# Mutations in a nanobody designed against a winged helix-turn-helix protein

The target is a winged helix-turn-helix domain-containing protein from Bacteroidota.

Target sequence: MNKKSIGTNAGIIWNLLNNNQRWNIKQLCKNSGLSEKEVYSAIGWLARENKIEIEKSSDGDEDFYLVIEYYF

Starting nanobody, numbered sequentially rather than by an antibody scheme: EVQLVESGGGLVQAGGFLRLSCELRGSGSKVYLEAWFRQAPGKEREFVAGMDFNGNTEEFVKGRFTISRDNAKSTVYLQMSSLKPEDTAIYFCARVDVTYDGGIFTPKTYWGRGTQVTVSS

Co-folded model of the target and the binder:
């Protein structure tokens, strides 16, 4: 795993979460085909760019969804 | 490519109501922000309300203007109530699409031509 693959994996996660999707880590791994380590590193990439939010559910699981903060 | 077409403006008495519409024509990104701005003569364009692709809203005309969207019609609305003469302006619809490719996020901004709202006392 290197910087190029992390950026590519971020694109995979971005495309799974676009269209207003909320998924947990298990769903992201299953639908991306990436390991948990690869998914979390991709999430870190998106988080650094302020493109993803992490929300804890009532049962303690984490849900991930895309956000946008561009101004006109 | 995206085009934004505003409608619903006009002349209304103070205290009245209007609903502005902004239809998106073409295909946009699945990650986007939509907004209404207004510009009165001699003033800078100002933000009125916005809604992101998740449905989160931000509304600067406290308690009087509400942004909403009908995804089936590809249309965003500005519901204007309790209108005052100081609301007189050209109202613009705007959209920012965001794409990700090659490790880079790319925003693209679209503006409508505007629709006039005139509130008489």
């Amino acid at each position: 795993m290197n910087k190029k693959s992390i950026g590519t994996n971020a694109g995979i996660i971005w495309n799974l979460l676009n269209n207003n999707q909320r998924w947990n880590i298990k769903q992201l791994c299953k639908n991306s085909g990436l390991s948990e380590k690869e998914v979390y590193s991709a999430i870190g990439w998106l988080a650094r760019e302020n493109k993803i939010e992490i929300e804890k559910s009532s049962d303690g699981d984490e849900d991930f969804y895309l956000v946008i903060e561009y101004y006109f | 490519e995206v085009q934004l077409v505003e409608s619903g403006g006009g002349l209304v008495q103070a205290g009245g109501f209007l609903r502005l519409s902004c239809e998106l024509r073409g295909s946009g990104s699945k990650v986007y922000l939509e907004a209404w701005f207004r510009q009165a003569p001699g003033k800078e364009r100002e933000f009125v309300a916005g809604m992101d692709f998740n449905g989160n809203t931000e509304e600067f005309v406290k308690g009087r203007f509400t942004i909403s969207r009908d995804n089936a019609k590809s249309t965003v609305y500005l519901q204007m109530s309790s209108l005052k003469p100081e609301d007189t302006a050209i109202y613009f619809c705007a959209r920012v699409d965001v794409t990700y490719d090659g490790g880079i996020f790319t925003p693209k901004t679209y503006w409508g031509r505007g629709t006039q709202v005139t509130v008489s006392s």

All structures and outcomes described here are computed predictions, and none has been measured.

1. The first mutant is P107E, in the binder's CDR3, where the proline rests against target Y70. It ranks better than the starting design and is carried forward. E107 forms a salt bridge with target K51, and the backbone of binder residues 50 to 52 gains hydrogen bonding to target Y70, while binder T109 loses contact with target F72. The new charge pair is a likely source of the gain.

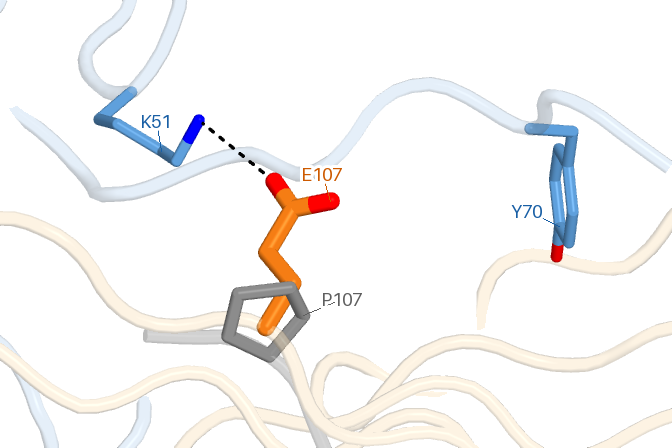
P107E beside target K51 and Y70, with the old side chain in gray, the new one in orange and target residues in blue. In every panel, a dashed line is a polar contact in that particular model; the description keeps to bonds found in a majority of the models.

2. D52Y/Y100D changes a CDR2 aspartate whose backbone hydrogen-bonds to target Y70, and a CDR3 tyrosine that lies against target A10, G11, W14 and W45, hydrogen-bonding to W45 and the G7 backbone. The mutant ranks far worse than the best design so far. It cannot be placed reliably on the target. Putting a charge where the Y100 ring meets a largely nonpolar surface is probably costly, although D52Y may contribute.

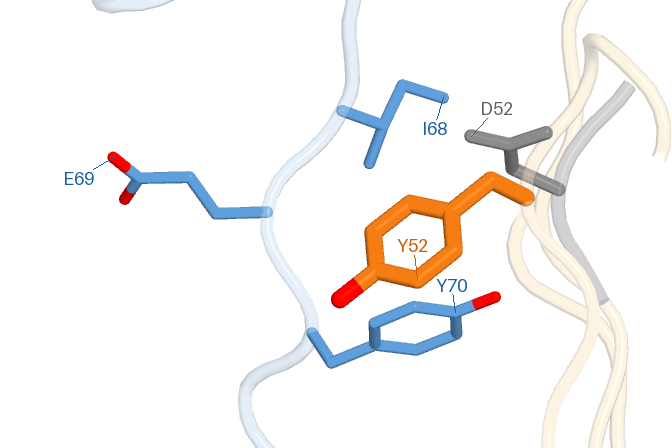
D52Y laid onto the earlier design's pose, with target I68, E69 and Y70.

3. In V31M/G50D, the CDR1 valine contacts target W14 and N18, and the CDR2 glycine hydrogen-bonds through its backbone to target Y70. This pair ranks better, and both mutations are kept. M31 touches target W14, K51, L66 and I68, whereas D50 has no lasting partner. Binder V96 and E107 gain contact with target Y70, and binder V98 with target K51, but the backbone bonds from CDR2 to Y70 disappear. The longer, flexible methionine plausibly reaches hydrophobic surface that valine cannot, though neither mutation is tested alone.

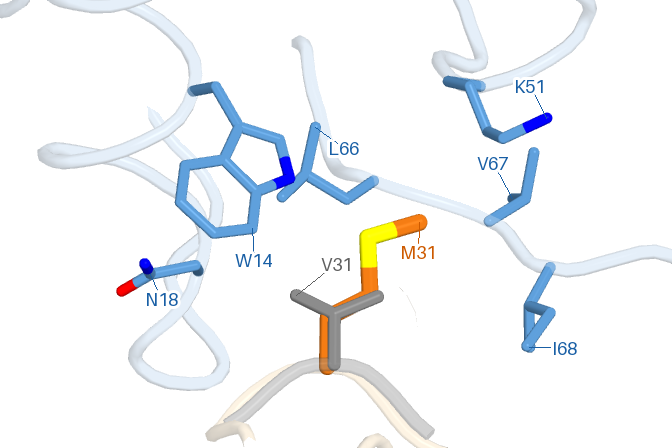
V31M with target W14, N18, K51, L66 and I68.

4. K30V/Y100P replaces a CDR1 lysine that touches target N18, along with the tyrosine that engages target G7, A10, G11, W14 and W45. The result ranks far worse, and no dependable complex is predicted. Proline lacks the aromatic ring and hydroxyl of tyrosine and also constrains the backbone, which may explain the loss; the share due to K30V is unknown.

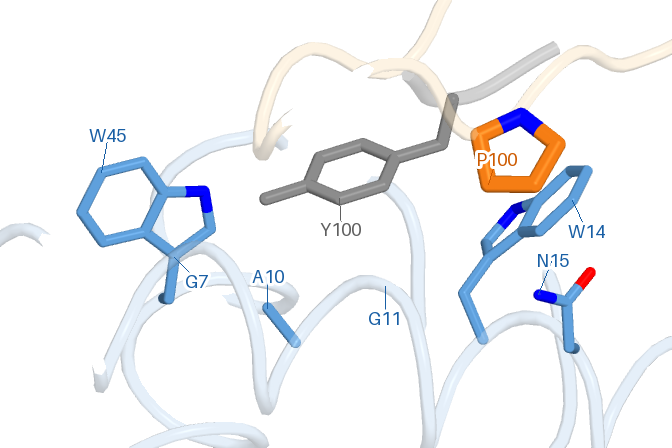
Y100P with target G7, A10, G11, W14 and W45.

5. F105D alters a CDR3 phenylalanine seated among target W14, L46, E49 and K51. It ranks far worse than the best design so far, leaving the binder's position uncertain. Aspartate presumably gives up the nonpolar contact with W14 and L46 while bringing a negative charge close to E49.

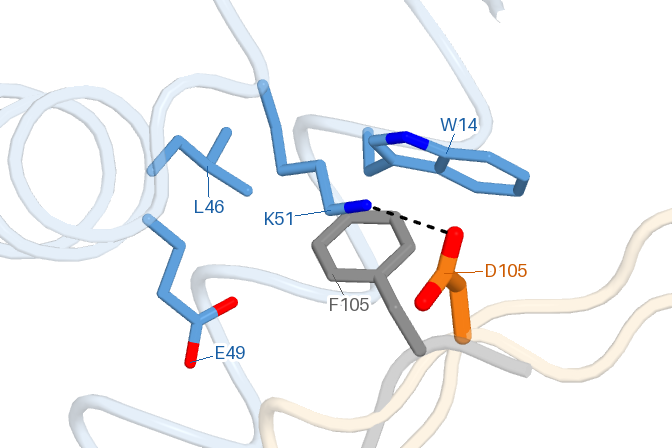
F105D with target W14, L46, E49 and K51.

6. K30S/T99S shortens the lysine next to target N18 and a CDR3 threonine that only grazes target W14. The mutant ranks worse. S30 hydrogen-bonds to N18, and S99 remains at the edge of W14. The new bond may not make up for the lost length or charge of lysine, but the contacts give no clear explanation.

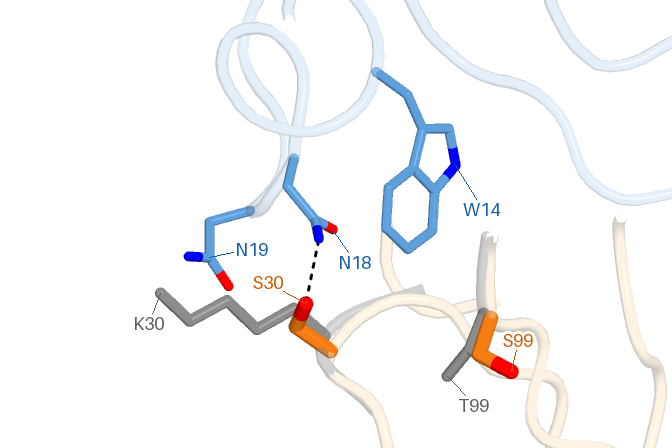
K30S/T99S with target W14, N18 and N19.

7. V96L/F105M makes two hydrophobic exchanges in CDR3, where V96 meets target Y70 and F72, and F105 meets target W14, L46, E49 and K51. Together they rank far worse, with no convincing arrangement of the two chains. Hydrophobic character alone seems insufficient at one or both positions.

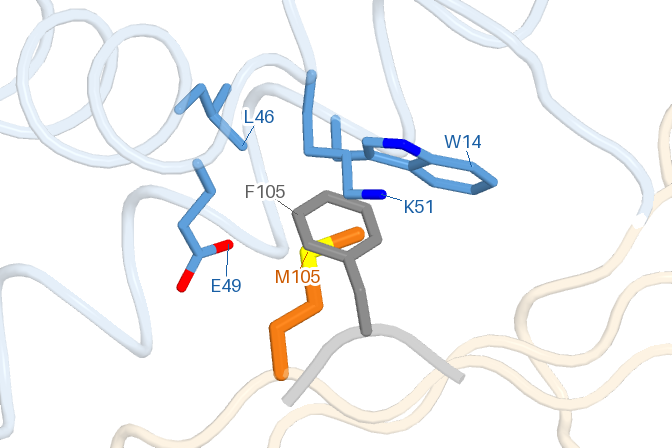
F105M from the double mutant, with target W14, L46, E49 and K51.

8. V98F enlarges a CDR3 valine that lies against target K51 and I68. This mutant ranks far worse, and its docking is unresolved. A likely reason is that the space accommodates a small branched side chain but not an aromatic ring.

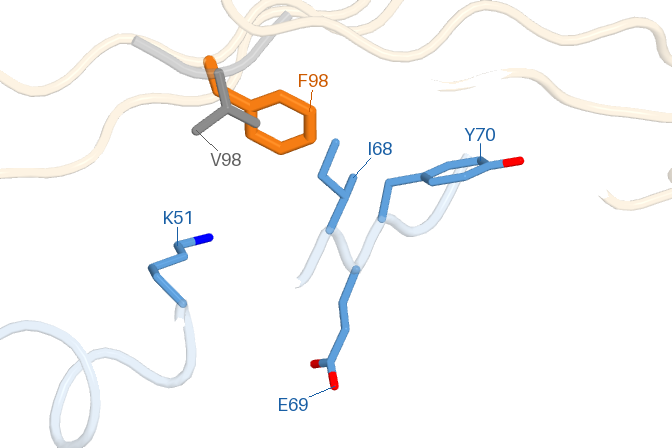
V98F with target K51, I68, E69 and Y70.

9. F105M is now made alone, replacing the ring that contacts target W14, L46, E49 and K51. It ranks far worse and yields no reliable complex. The mutation is therefore enough to account for the result of mutant 7, leaving the effect of V96L unknown. The site appears to need a flat, rigid ring that flexible methionine cannot imitate.

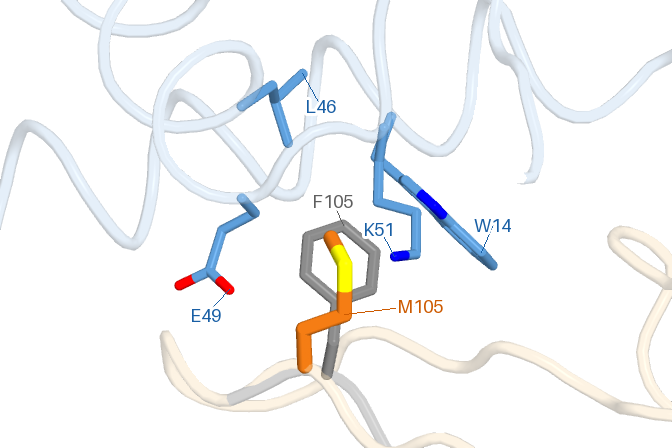
F105M alone, with target W14, L46, E49 and K51.

10. V98Y/G103Y introduces tyrosines at the valine beside target K51 and I68 and at a CDR3 glycine that brushes target W45. The pair ranks far worse, and the prediction does not settle on a binding mode. This agrees with crowding at position 98, as inferred for V98F, though losing the glycine could also distort the loop.

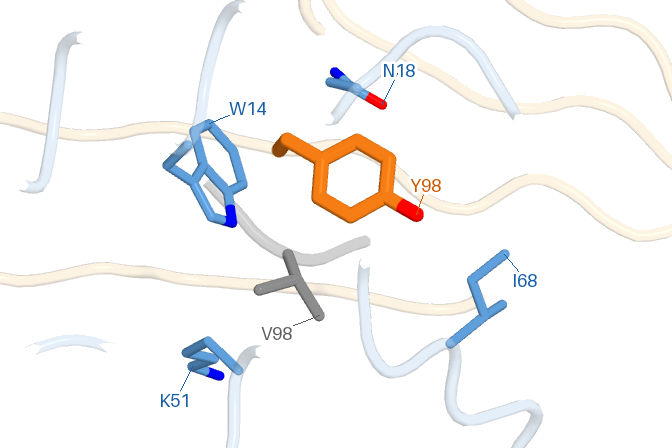
V98Y with target W14, N18, K51 and I68.

11. N54Q/V96Y changes a CDR2 asparagine that touches target N20 and hydrogen-bonds to the target L66 backbone, and the valine against target Y70 and F72. Relative to the best design so far, it ranks far worse. Q54 stays on N20 but loses the bond to L66. Y96 keeps the valine's partners and adds target I68, while binder E107 leaves Y70. Glutamine may be too long for the backbone bond, or tyrosine too bulky for its site; the two effects are not separated.

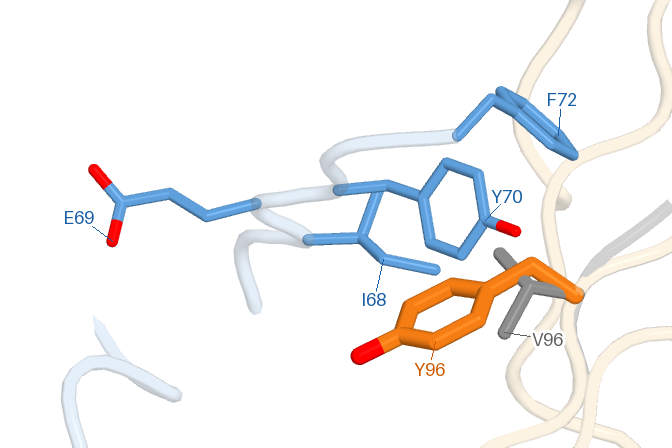
V96Y with target I68, E69, Y70 and F72.

12. E58Q neutralizes a CDR2 glutamate that has no persistent contact with the target. The mutant ranks better and becomes the best design so far. Q58 has no persistent contact either, so direct interactions do not explain the gain, although removing a negative charge might act at a distance.

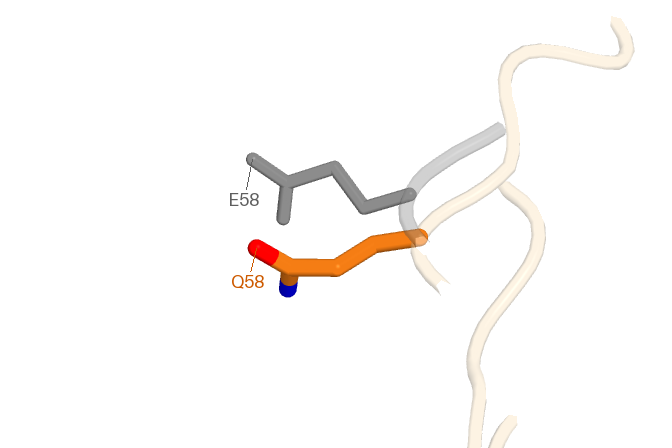
E58Q, with no target residue near enough to be drawn.

13. D52N/A94V alters the CDR2 aspartate, now in marginal contact with target I68, and a CDR3 alanine against target F72. The combination ranks far worse. N52 gains a hydrogen bond to the I68 backbone, but V94 no longer holds F72. Binder K30, which in the best design so far lies on target W14 and hydrogen-bonds to the W14 and N15 backbone, trades those interactions for contact with target N18. Valine may be too large beside F72, though D52N could share responsibility.

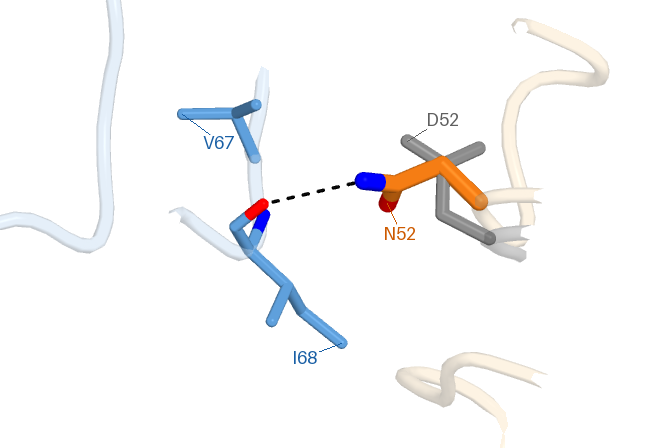
D52N with target V67 and I68.

14. M31L/F53V replaces the methionine that touches target W14, K51, L66 and I68, and a CDR2 phenylalanine that covers target N19, L66, V67 and I68. It ranks far worse. L31 retains the methionine's partners except K51, V53 falls out of regular contact, and binder K30 loses its bonds to the backbone of target N15 and L17. Loss of the F53 ring from this mostly hydrophobic patch is the likelier cause, but it is not isolated.

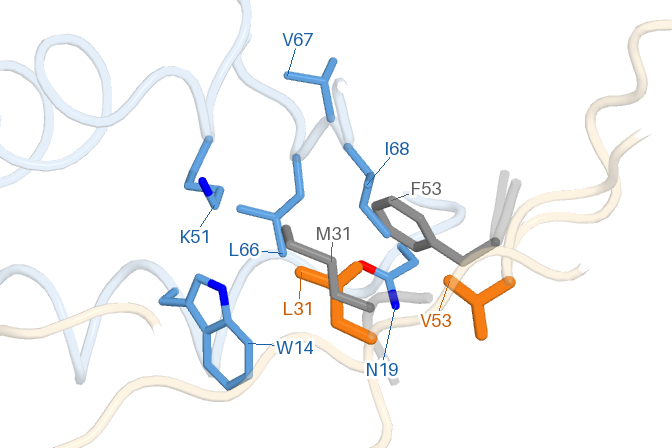
M31L/F53V with target W14, N19, K51, L66, V67 and I68.

15. A94M lengthens the alanine next to target F72. This single mutation ranks far worse. M94 still touches F72 and binder F47 joins it, but binder K30 loses its interactions with target W14 and N15. Taken with the mutant carrying A94V, this suggests that extra bulk here shifts the binder at the expense of contacts elsewhere.

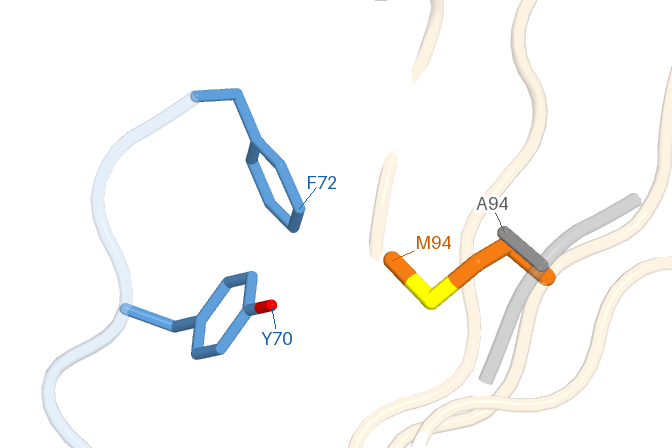
A94M with target Y70 and F72.

16. Y100G removes the side chain that lies on target A10, G11 and W14 and hydrogen-bonds to target W45 and the G7 backbone. Without it, the design ranks far worse. G100 only skims W14, and although the backbone of binder G103 gains a bond to W45, binder K30 lets go of target W14 and N15. The tyrosine appears to be an anchor, which also fits the mutants carrying Y100D and Y100P.

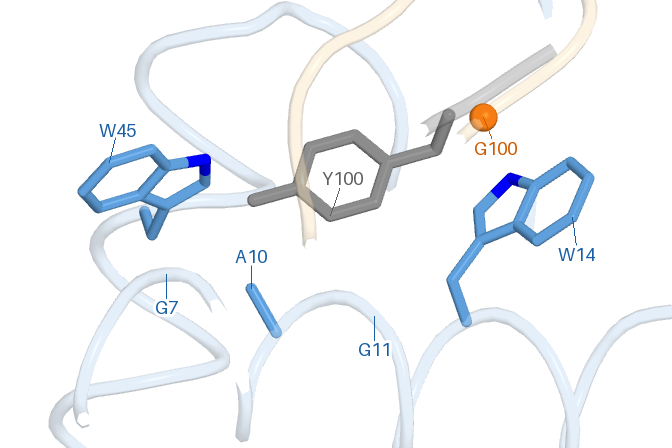
Y100G with target G7, A10, G11, W14 and W45.

17. A35I enlarges a CDR1 alanine that also borders target F72. The mutant ranks far worse than the best design so far. I35 keeps that contact and binder F47 gains one with F72, while binder K30 moves from target W14 and N15 to N18. As at position 94, a larger side chain probably changes how F72 is seated and disturbs the rest of the interface.

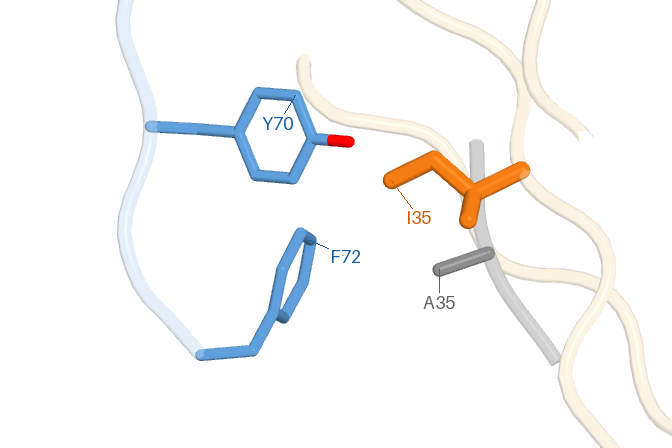
A35I with target Y70 and F72.

18. F105Y adds a hydroxyl to the ring that sits among target W14, L46, E49 and K51. It ranks far worse, and no trustworthy placement emerges. The hydroxyl may lack room or a hydrogen-bonding partner. Together with F105D and F105M, this points to a site closely matched to phenylalanine.

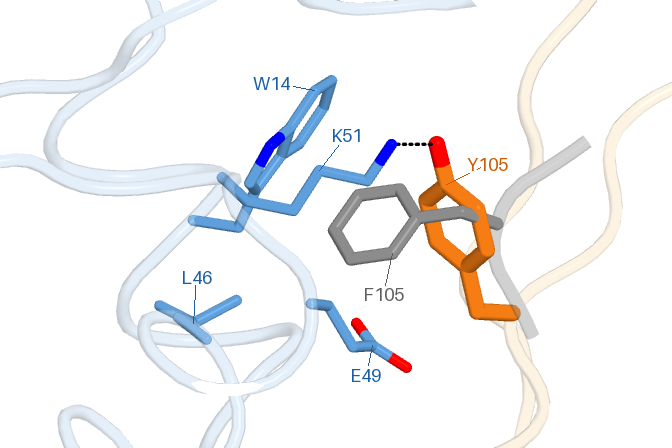
F105Y with target W14, L46, E49 and K51.

The best design overall is mutant 12, which carries V31M/G50D/E58Q/P107E. It ranks far better than the starting design, and its interface is predicted with confidence.

Final sequence: EVQLVESGGGLVQAGGFLRLSCELRGSGSKMYLEAWFRQAPGKEREFVADMDFNGNTQEFVKGRFTISRDNAKSTVYLQMSSLKPEDTAIYFCARVDVTYDGGIFTEKTYWGRGTQVTVSS

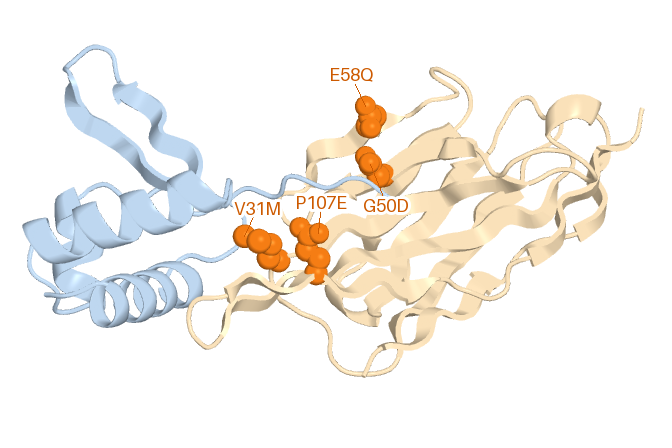
The whole final complex, with the target in pale blue, the binder in pale orange and the side chains that differ from the start as orange spheres.

The predictions favor a binder that sets two CDR3 aromatic residues against the target's helices around W14: tyrosine at 100, which combines ring contact with hydrogen bonds, and phenylalanine at 105. They also favor covering target L66 to I68 with a long hydrophobic side chain at binder position 31 and a ring at 53, flanked by binder K30 and N54 bonding to the target backbone, although the evidence for these positions comes from paired mutations. Glutamate is preferred to proline at binder position 107, even though its salt bridge is absent from the final interface, and glutamine is preferred to glutamate at 58 for reasons the contacts do not show.

Elsewhere, the predictions favor leaving room. Target F72 is surrounded by binder L33, A35, F37, A94, V96, T109 and W111, and is best accommodated with alanines at 35 and 94, while a compact valine at binder position 98 suits target K51 and I68. The changes to avoid are added bulk at those small residues, removal of the Y100 side chain, and replacement of F105, even by a close chemical relative.